Client: The target is a DUF2383 domain-containing protein from Oceanospirillales, with this sequence: MLLSETQAACNDLLELIEESIDLYQDHAAQLPASDRKAQLDRLMEERQQLLEELQQQARQSLGLRPRAADLDMEGLTHLLGQFRSLWQSPEGVALEVMRDQEKAVHDALTKLQQQDEGLPEHLQLSLRKLADHLTAIAPWWRP

The starting minibinder is: MYDRLLERVLRLLDRFEEALDDEDATAAELRRIKDEVKDAATEFFDELEALFIEAEANREPYSAERALRLRQGRRVYGRLAFAVDRYIAARARQ

This is the structural model for those sequences.
């Protein structure tokens, strides 16, 4: 079954958001308790709520079926490159992983917002909330 | 075979993280476990790559299973990257 370009872009964004939350949860388990961690936990809970809202909007507004878009070989090749480089990296790999994932989410959002087809108004609103969230959380990943 | 490799790397990651939490773990013990994790992760990622290469060669269509596998690979990498950073930090404190 062939998805439209807009449906595919939406699926990609949803998958990347979900992956970013999973990656954070794995990272958070290794962080000591602090006010900074508590604030970041709250921001990631907000991301989970946005993911659920976006999933609902995609289903209602685009007719998107619950079906994960298959990641192409480019995604796999990138992952394998990361793994192979891990053993040669001296420092800072974990923070780099988080920054790469944030960039991927941002790029997928931008790609979806640039679709020639008009996006339904409710989806546009939810994407704007996500954009504001990504802006608010960005300082956490700066060097 | 994929599932066994995934289970093994996750189990070894659990042990690596546990050893990193143990202040009494020696540098030699940490290095041994890190090498075991590296070997298991290498086997896992080799199998993941083989699955995707085969699917592409056969022109297989979209698969929810392969999407799940890639997501699992990303999570293994993420845990591993954090554990390796902790390992490097632990060595620097010697």
């Amino acid at each position: 079954m062939l998805l439209s370009e807009t449906q595919a872009a939406c699926n990609d964004l949803l998958e990347l958001i979900e992956e970013s939350i999973d990656l954070y949860q794995d990272h958070a388990a290794q962080l000591p308790a602090s006010d900074r961690k508590a604030q970041l936990d709250r921001l990631m809970e907000e991301r989970q709520q946005l993911l659920e809202e976006l999933q609902q909007q995609a289903r209602q507004s685009l007719g998107l079926r619950p079906r994960a878009a298959d990641l192409d070989m480019e995604g796999l090749t990138h992952l394998l490159g990361q793994f192979r480089s891990l053993w040669q990296s001296p420092e800072g790999v974990a923070l780099e992983v988080m920054r790469d994932q944030e960039k991927a989410v941002h790029d997928a959002l931008t790609k979806l917002q640039q679709q020639d087809e008009g996006l339904p108004e409710h989806l546009q609103l939810s994407l704007r909330k996500l954009a504001d969230h990504l802006t608010a959380i960005a300082p956490w990943w700066r060097p | 075979m994929y599932d066994r490799l995934l289970e093994r790397v996750l189990r070894l990651l659990d042990r690596f993280e546990e050893a990193l939490d143990d202040e009494d773990a020696t540098a030699a013990e940490l290095r041994r476990i890190k090498d075991e994790v590296k070997d298991a992760a290498t086997e896992f990622f080799d199998e993941l790559e083989a699955l995707f290469i085969e699917a592409e060669a056969n022109r297989e269509p979209y698969s929810a299973e392969r999407a799940l596998r890639l997501r699992q690979g990303r999570r293994v990498y993420g845990r591993l990257a954090f554990a390796v950073d902790r390992y490097i930090a632990a060595r620097a404190r010697q």

Consultant: All structures and binding outcomes here are computed, not measured.

Client: Judge the R59E+G78Y variant: does predicted binding drop?

Consultant: No, it climbs. Binder G78 only grazes target L23, whereas Y78 lies against target D22, L23, D26 and V97. Binder F82 also gains contact with target L23, and binder R86 a hydrogen bond to target Q30. Loop position 59 has no steady contact either way. The ring plausibly fills empty space, though the two mutations aren't separated. This becomes the working design.

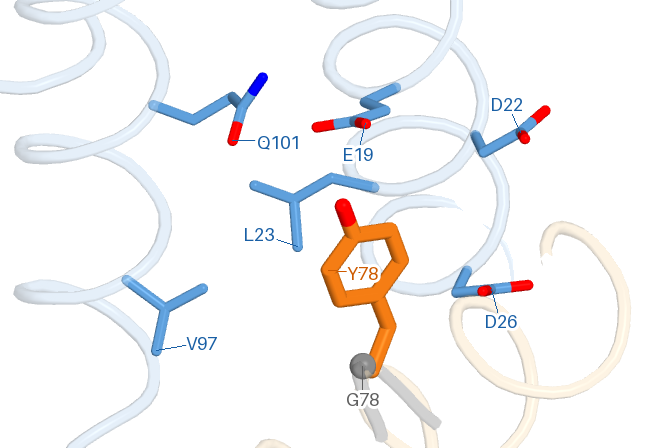
G78Y, with the old side chain gray, the new one orange, and target residues, including D22, L23, D26 and V97, blue. The close-ups each come from a single predicted structure, whose polar contacts are dashed; the description keeps to bonds found in a majority of the models.

Client: Does G73N+L80H+V84L bring about stronger binding than the working design?

Consultant: No, predicted binding weakens sharply, and no reliable pose emerges. On the binder's third helix, L80 and V84 both touch target L86 and W87, while G73 brushes target L79. Polar histidine may suit that greasy patch poorly, or the larger residues at 73 and 84 may crowd it.

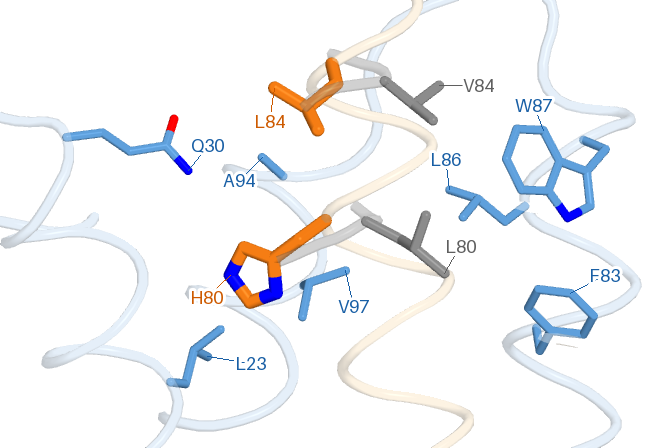
L80H and V84L near target F83, L86 and W87.

Client: Could you check whether K34H+A81I gives the target a stronger partner?

Consultant: No, a much weaker one is predicted, with no dependable placement. Binder K34 only skims target W87, and binder A81 skims target L86, V93 and A94. Such light contacts don't explain the loss.

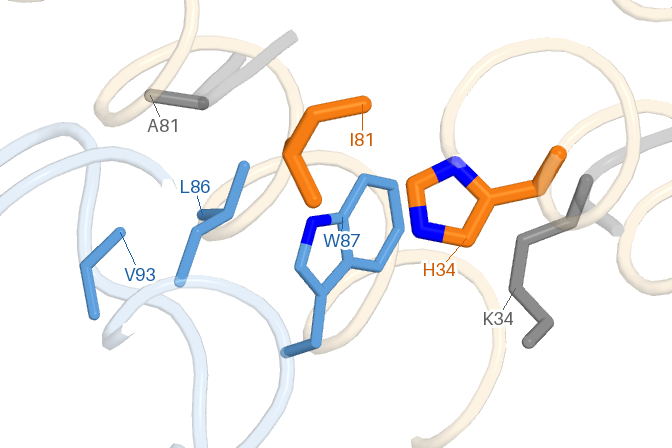
A81I and K34H near target L86, W87 and V93.

Client: Is the Y62D+Y77F+L80M variant worth pursuing?

Consultant: No, it is predicted to bind far worse, and its pose is uncertain. It alters three contacts together: binder Y62 with target R67, binder Y77 with target L79, Q82, F83, L86 and V97, and binder L80 with target F83, L86 and W87. No single mutation can be blamed.

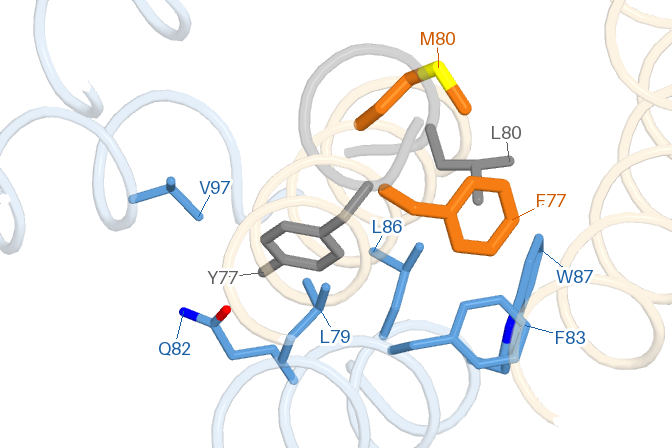
Y77F and L80M near target L79, Q82, F83, L86 and W87.

Client: Evaluate how A81I alone affects the binder.

Consultant: It probably underperforms the working design by a wide margin, with no trustworthy complex predicted. Alanine barely reaches target L86, V93 and A94. Isoleucine matches their hydrophobic character, so perhaps its branched bulk doesn't fit among this design's surrounding side chains.

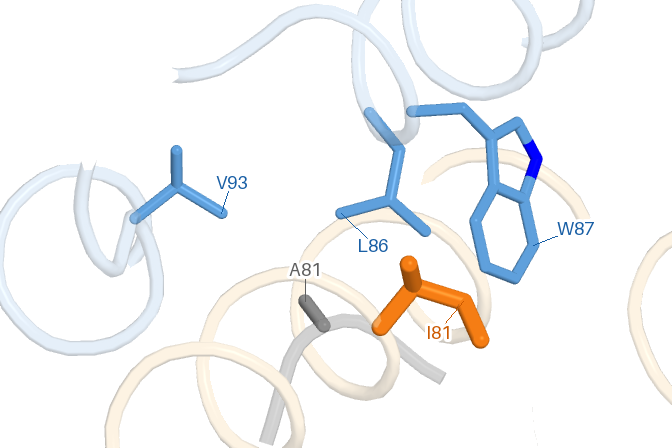
A81I near target L86, W87 and V93.

Client: Judge R71Y: does binding drop?

Consultant: Yes, it drops steeply in the prediction, leaving no clear pose. Binder R71, on the third helix, forms salt bridges with target E18 and D22. Neutral tyrosine cannot, which likely costs the binder an anchor on this acidic stretch.

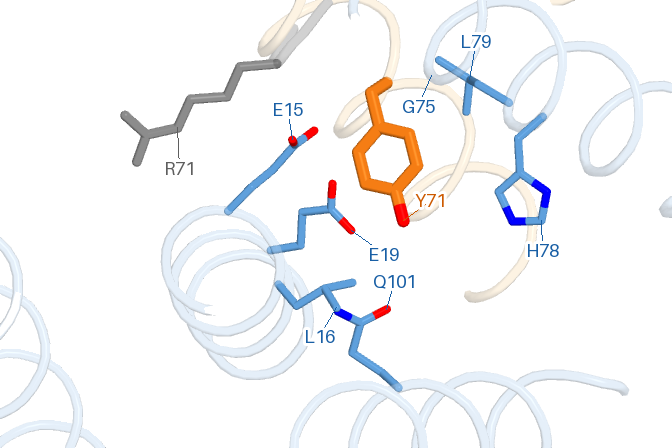
R71Y near target E15, E19, G75 and L79.

Client: Does E17R+I88R bring about stronger binding?

Consultant: No, modelled binding weakens. Binder position 17, on the first helix, loses its faint contact with target Q30. Binder R88 trades isoleucine's packing against target E91 for hydrogen bonds to the backbone of target L86 and S89. Meanwhile, binder Y78 loses target D22, and binder R86 its hydrogen bond to target Q30. The new bonds apparently don't repay those losses.

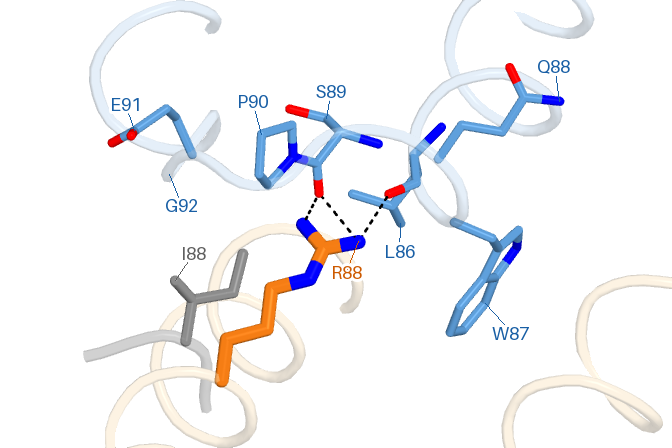
I88R near target L86, S89 and E91.

Client: Would E49K+I53E+R91I give the target a stronger partner?

Consultant: Yes, a stronger one is predicted, though the contacts don't show why. On the binder's second helix, K49 still rests on target L80 but gives up glutamate's salt bridge to target R84. Binder E53 just reaches target M73, position 91 still has no steady contact, and binder L80 loses target L86. All three mutations enter the working design.

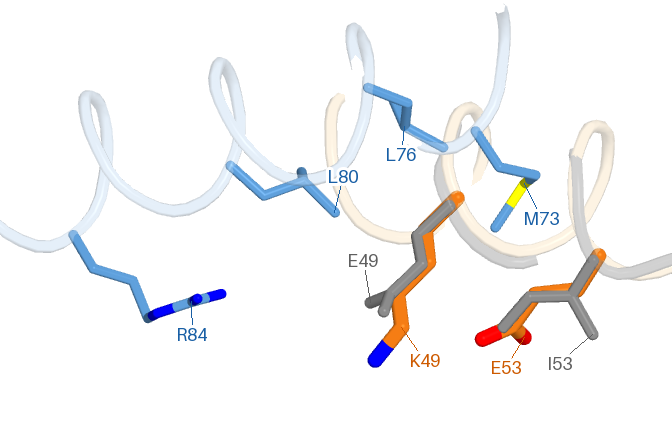
E49K and I53E near target M73, L80 and R84.

Client: Is K38N+T42I+R86F worth pursuing?

Consultant: No, its computed binding is far worse, without a settled pose. Binder K38 lies against target W87, binder T42 against target F83, and binder R86 hydrogen-bonds to target Q30. Asparagine lacks lysine's reach and phenylalanine cannot make that bond, but any of the three could be responsible.

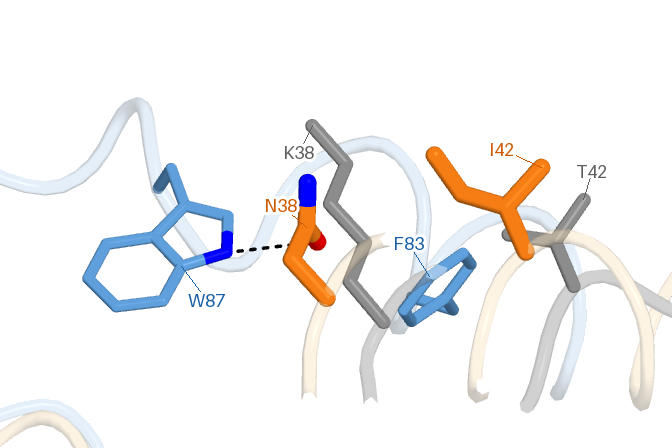
K38N and T42I near target F83 and W87.

Client: Evaluate E17V+Y77R against the working design.

Consultant: It probably falls far short, and the prediction cannot place it reliably. Valine cannot keep the hydrogen bond that binder E17 now makes to target Q30. Arginine at 77 brings a charge to where a ring meets target L79, F83, L86 and V97, and burying it there would likely be costly.

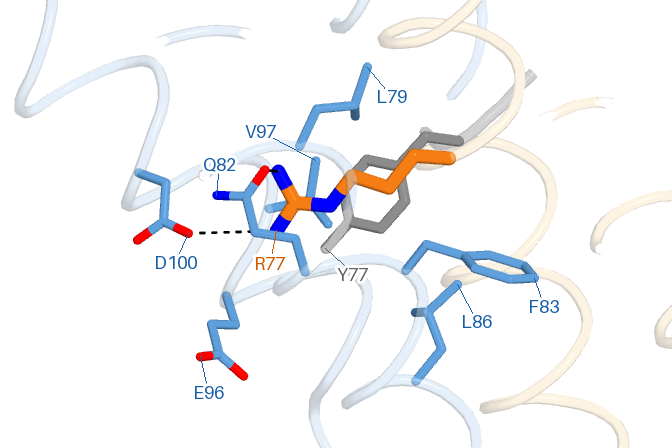
Y77R near target L79, Q82, F83, L86 and V97.

Client: Judge K38I+R74I: does binding drop?

Consultant: Yes, predicted binding drops heavily, and no convincing pose remains. Binder K38 contacts target W87, while binder R74 touches target L79 and forms a salt bridge with target E19. Isoleucine is shorter and uncharged, so either site could suffer.

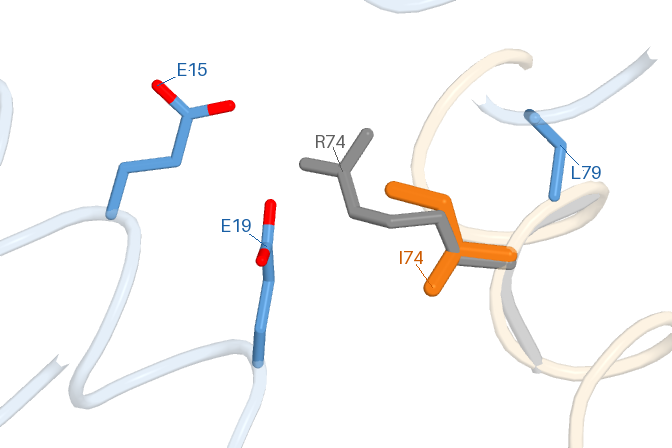
R74I near target E15, E19 and L79.

Client: Does L80F bring about stronger binding?

Consultant: No, binding is expected to weaken greatly, with the pose left in doubt. Binder L80 sits against target F83 and W87. Phenylalanine is hydrophobic too, so the trouble is probably shape: its rigid ring may not fit beside theirs.

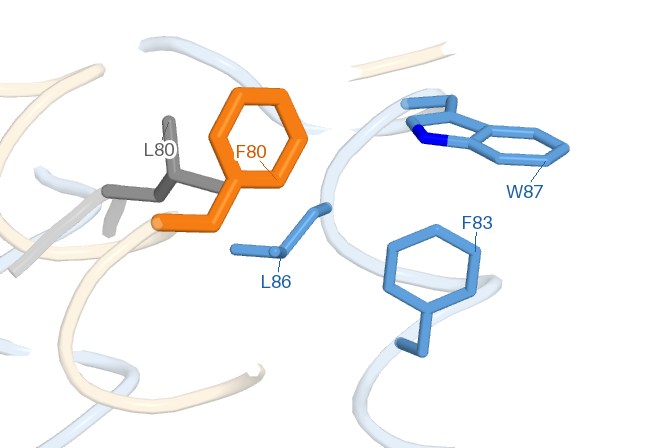
L80F near target F83, L86 and W87.

Client: Could you check whether R71M makes a stronger partner?

Consultant: No, a far weaker one in the prediction, with no secure placement. Methionine keeps much of arginine's length but cannot form its salt bridges with target E18 and D22. Together with R71Y, this suggests that the positive charge matters.

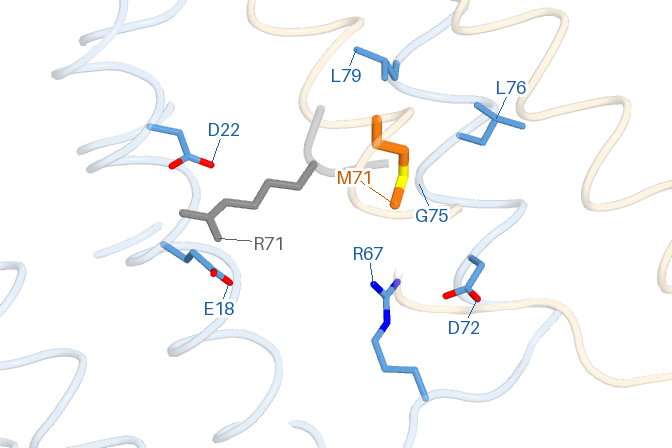
R71M near target E18, D22 and R67.

Client: Is Y77F alone worth pursuing?

Consultant: Yes, it is predicted to bind better. The ring keeps its contacts with target L79, Q82, F83, L86 and V97. Binder L80 regains target L86, and binder R79 gains a backbone hydrogen bond with target Q30. Shedding the hydroxyl probably suits these mostly nonpolar surroundings. The earlier loss with Y62D+Y77F+L80M may therefore reflect the other mutations or the older background. Y77F joins the working design.

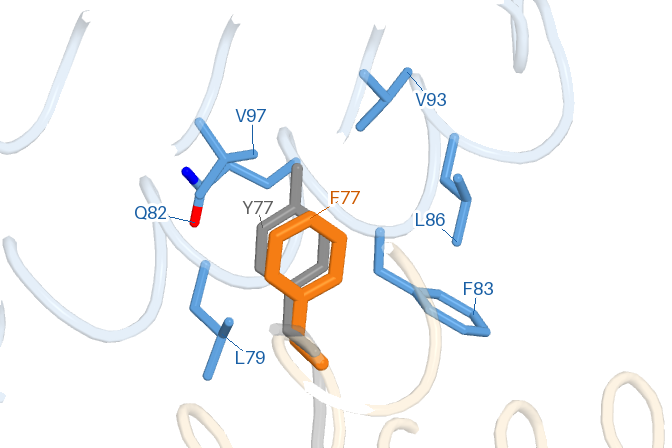
Y77F near target L79, Q82, F83, L86 and V97.

Client: Evaluate A81I on this working design.

Consultant: It probably outperforms it. Where alanine barely reaches, isoleucine packs against target L86, V93, A94 and V97, although binder Y78 loses target V97 and binder E56 loses target M73. The same mutation fared badly before E49K+I53E+R91I and Y77F. Since binder F77 also borders target L86 and V97, removing its hydroxyl may have made room, but that link isn't isolated. A81I is kept.

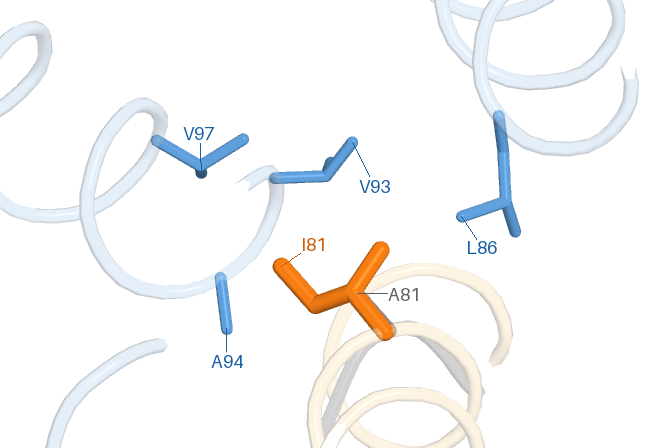
A81I near target L86, V93, A94 and V97.

Client: Judge A19L+Y78R+F82V: does binding drop?

Consultant: Yes, the modelled drop is large. Binder F82 spans target L23, D26, H27, A94 and M98, while valine reaches only D26. Binder R78 gains a salt bridge to target E19 but loses target D26, and binder R71 loses its bridges to target E18 and D22. Binder position 19 has no steady contact either way. One new charge pair seems a poor exchange for all that.

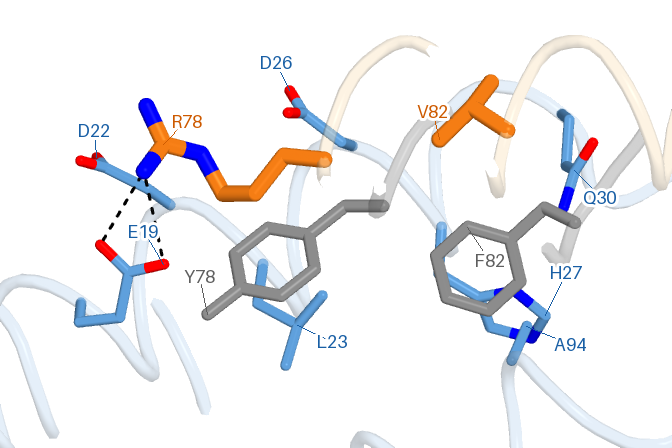
Y78R and F82V near target E19, D22, L23, D26 and H27.

Client: Does R79K+F82N+I88L bring about stronger binding?

Consultant: No, predicted binding is much weaker, and the pose is unresolved. Binder R79 touches target D26, and binder I88 touches target P90 and E91; their replacements are conservative. Small, polar asparagine seems unlikely to cover the broad surface under binder F82, though its effect isn't separated from the others.

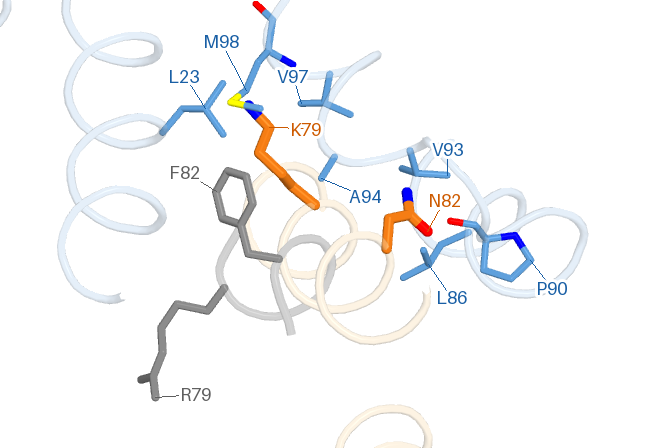
F82N and R79K near target L23, A94 and M98.

Client: Would Y62V+R74L give the target a stronger partner?

Consultant: No, a weaker one is predicted. In the binder's loop, position 62 shifts from target P66 and R67 to target A68 and A69. Binder L74 still touches target E19 and L79 and no longer puts a positive charge near target R67, but arginine's salt bridges to target E15 and E19 are gone. Those may matter more than the relieved repulsion, although Y62V could contribute.

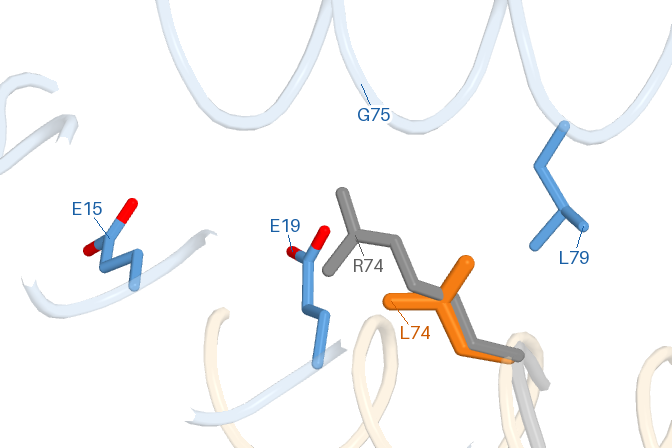
R74L near target E15, E19 and L79.

Client: Which design comes out best overall?

Consultant: The one carrying E49K+I53E+R59E+Y77F+G78Y+A81I+R91I, which is predicted to bind far better than the start, with a confidently modelled interface. Its sequence is: MYDRLLERVLRLLDRFEEALDDEDATAAELRRIKDEVKDAATEFFDELKALFEEAEANEEPYSAERALRLRQGRRVFYRLIFAVDRYIAAIARQ

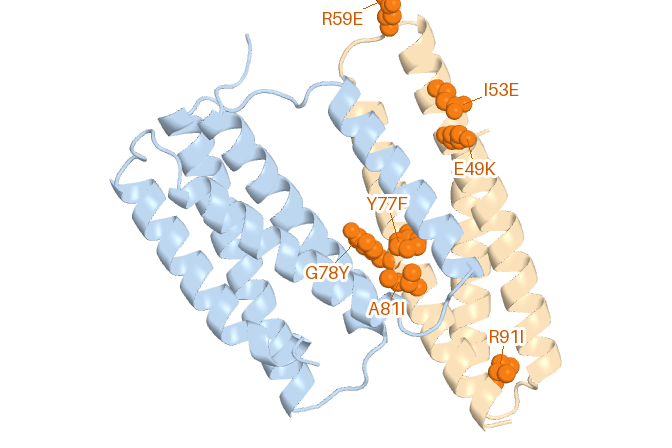
The whole final complex, with the target pale blue, the binder pale orange, and side chains that differ from the start as orange spheres.

Client: What does this target want from a binder?

Consultant: The predictions favor fitted hydrophobic packing beside a row of salt bridges, mostly from the binder's third helix. Binder F77, L80, I81 and V84 cover the patch formed by target L79, F83, L86, W87, V93 and V97. Phenylalanine beats tyrosine at 77, leucine beats phenylalanine at 80, and isoleucine at 81 helps only in the later background that includes F77. The rings of binder Y78 and F82 cover target L23 and its neighbors. On the second helix, binder F45, L48 and F52 pack along target L76 to F83, though these three are never varied.

Arginines at binder 71, 74 and 75 pair with target E15, E18, E19, D22 and D26, with the clearest evidence at 71. The predictions argue against removing that charge or putting a bulky ring at 80. Less directly, from combined mutations, they argue against neutralizing 74, shrinking 82, or placing charged or polar side chains at 77 and 80.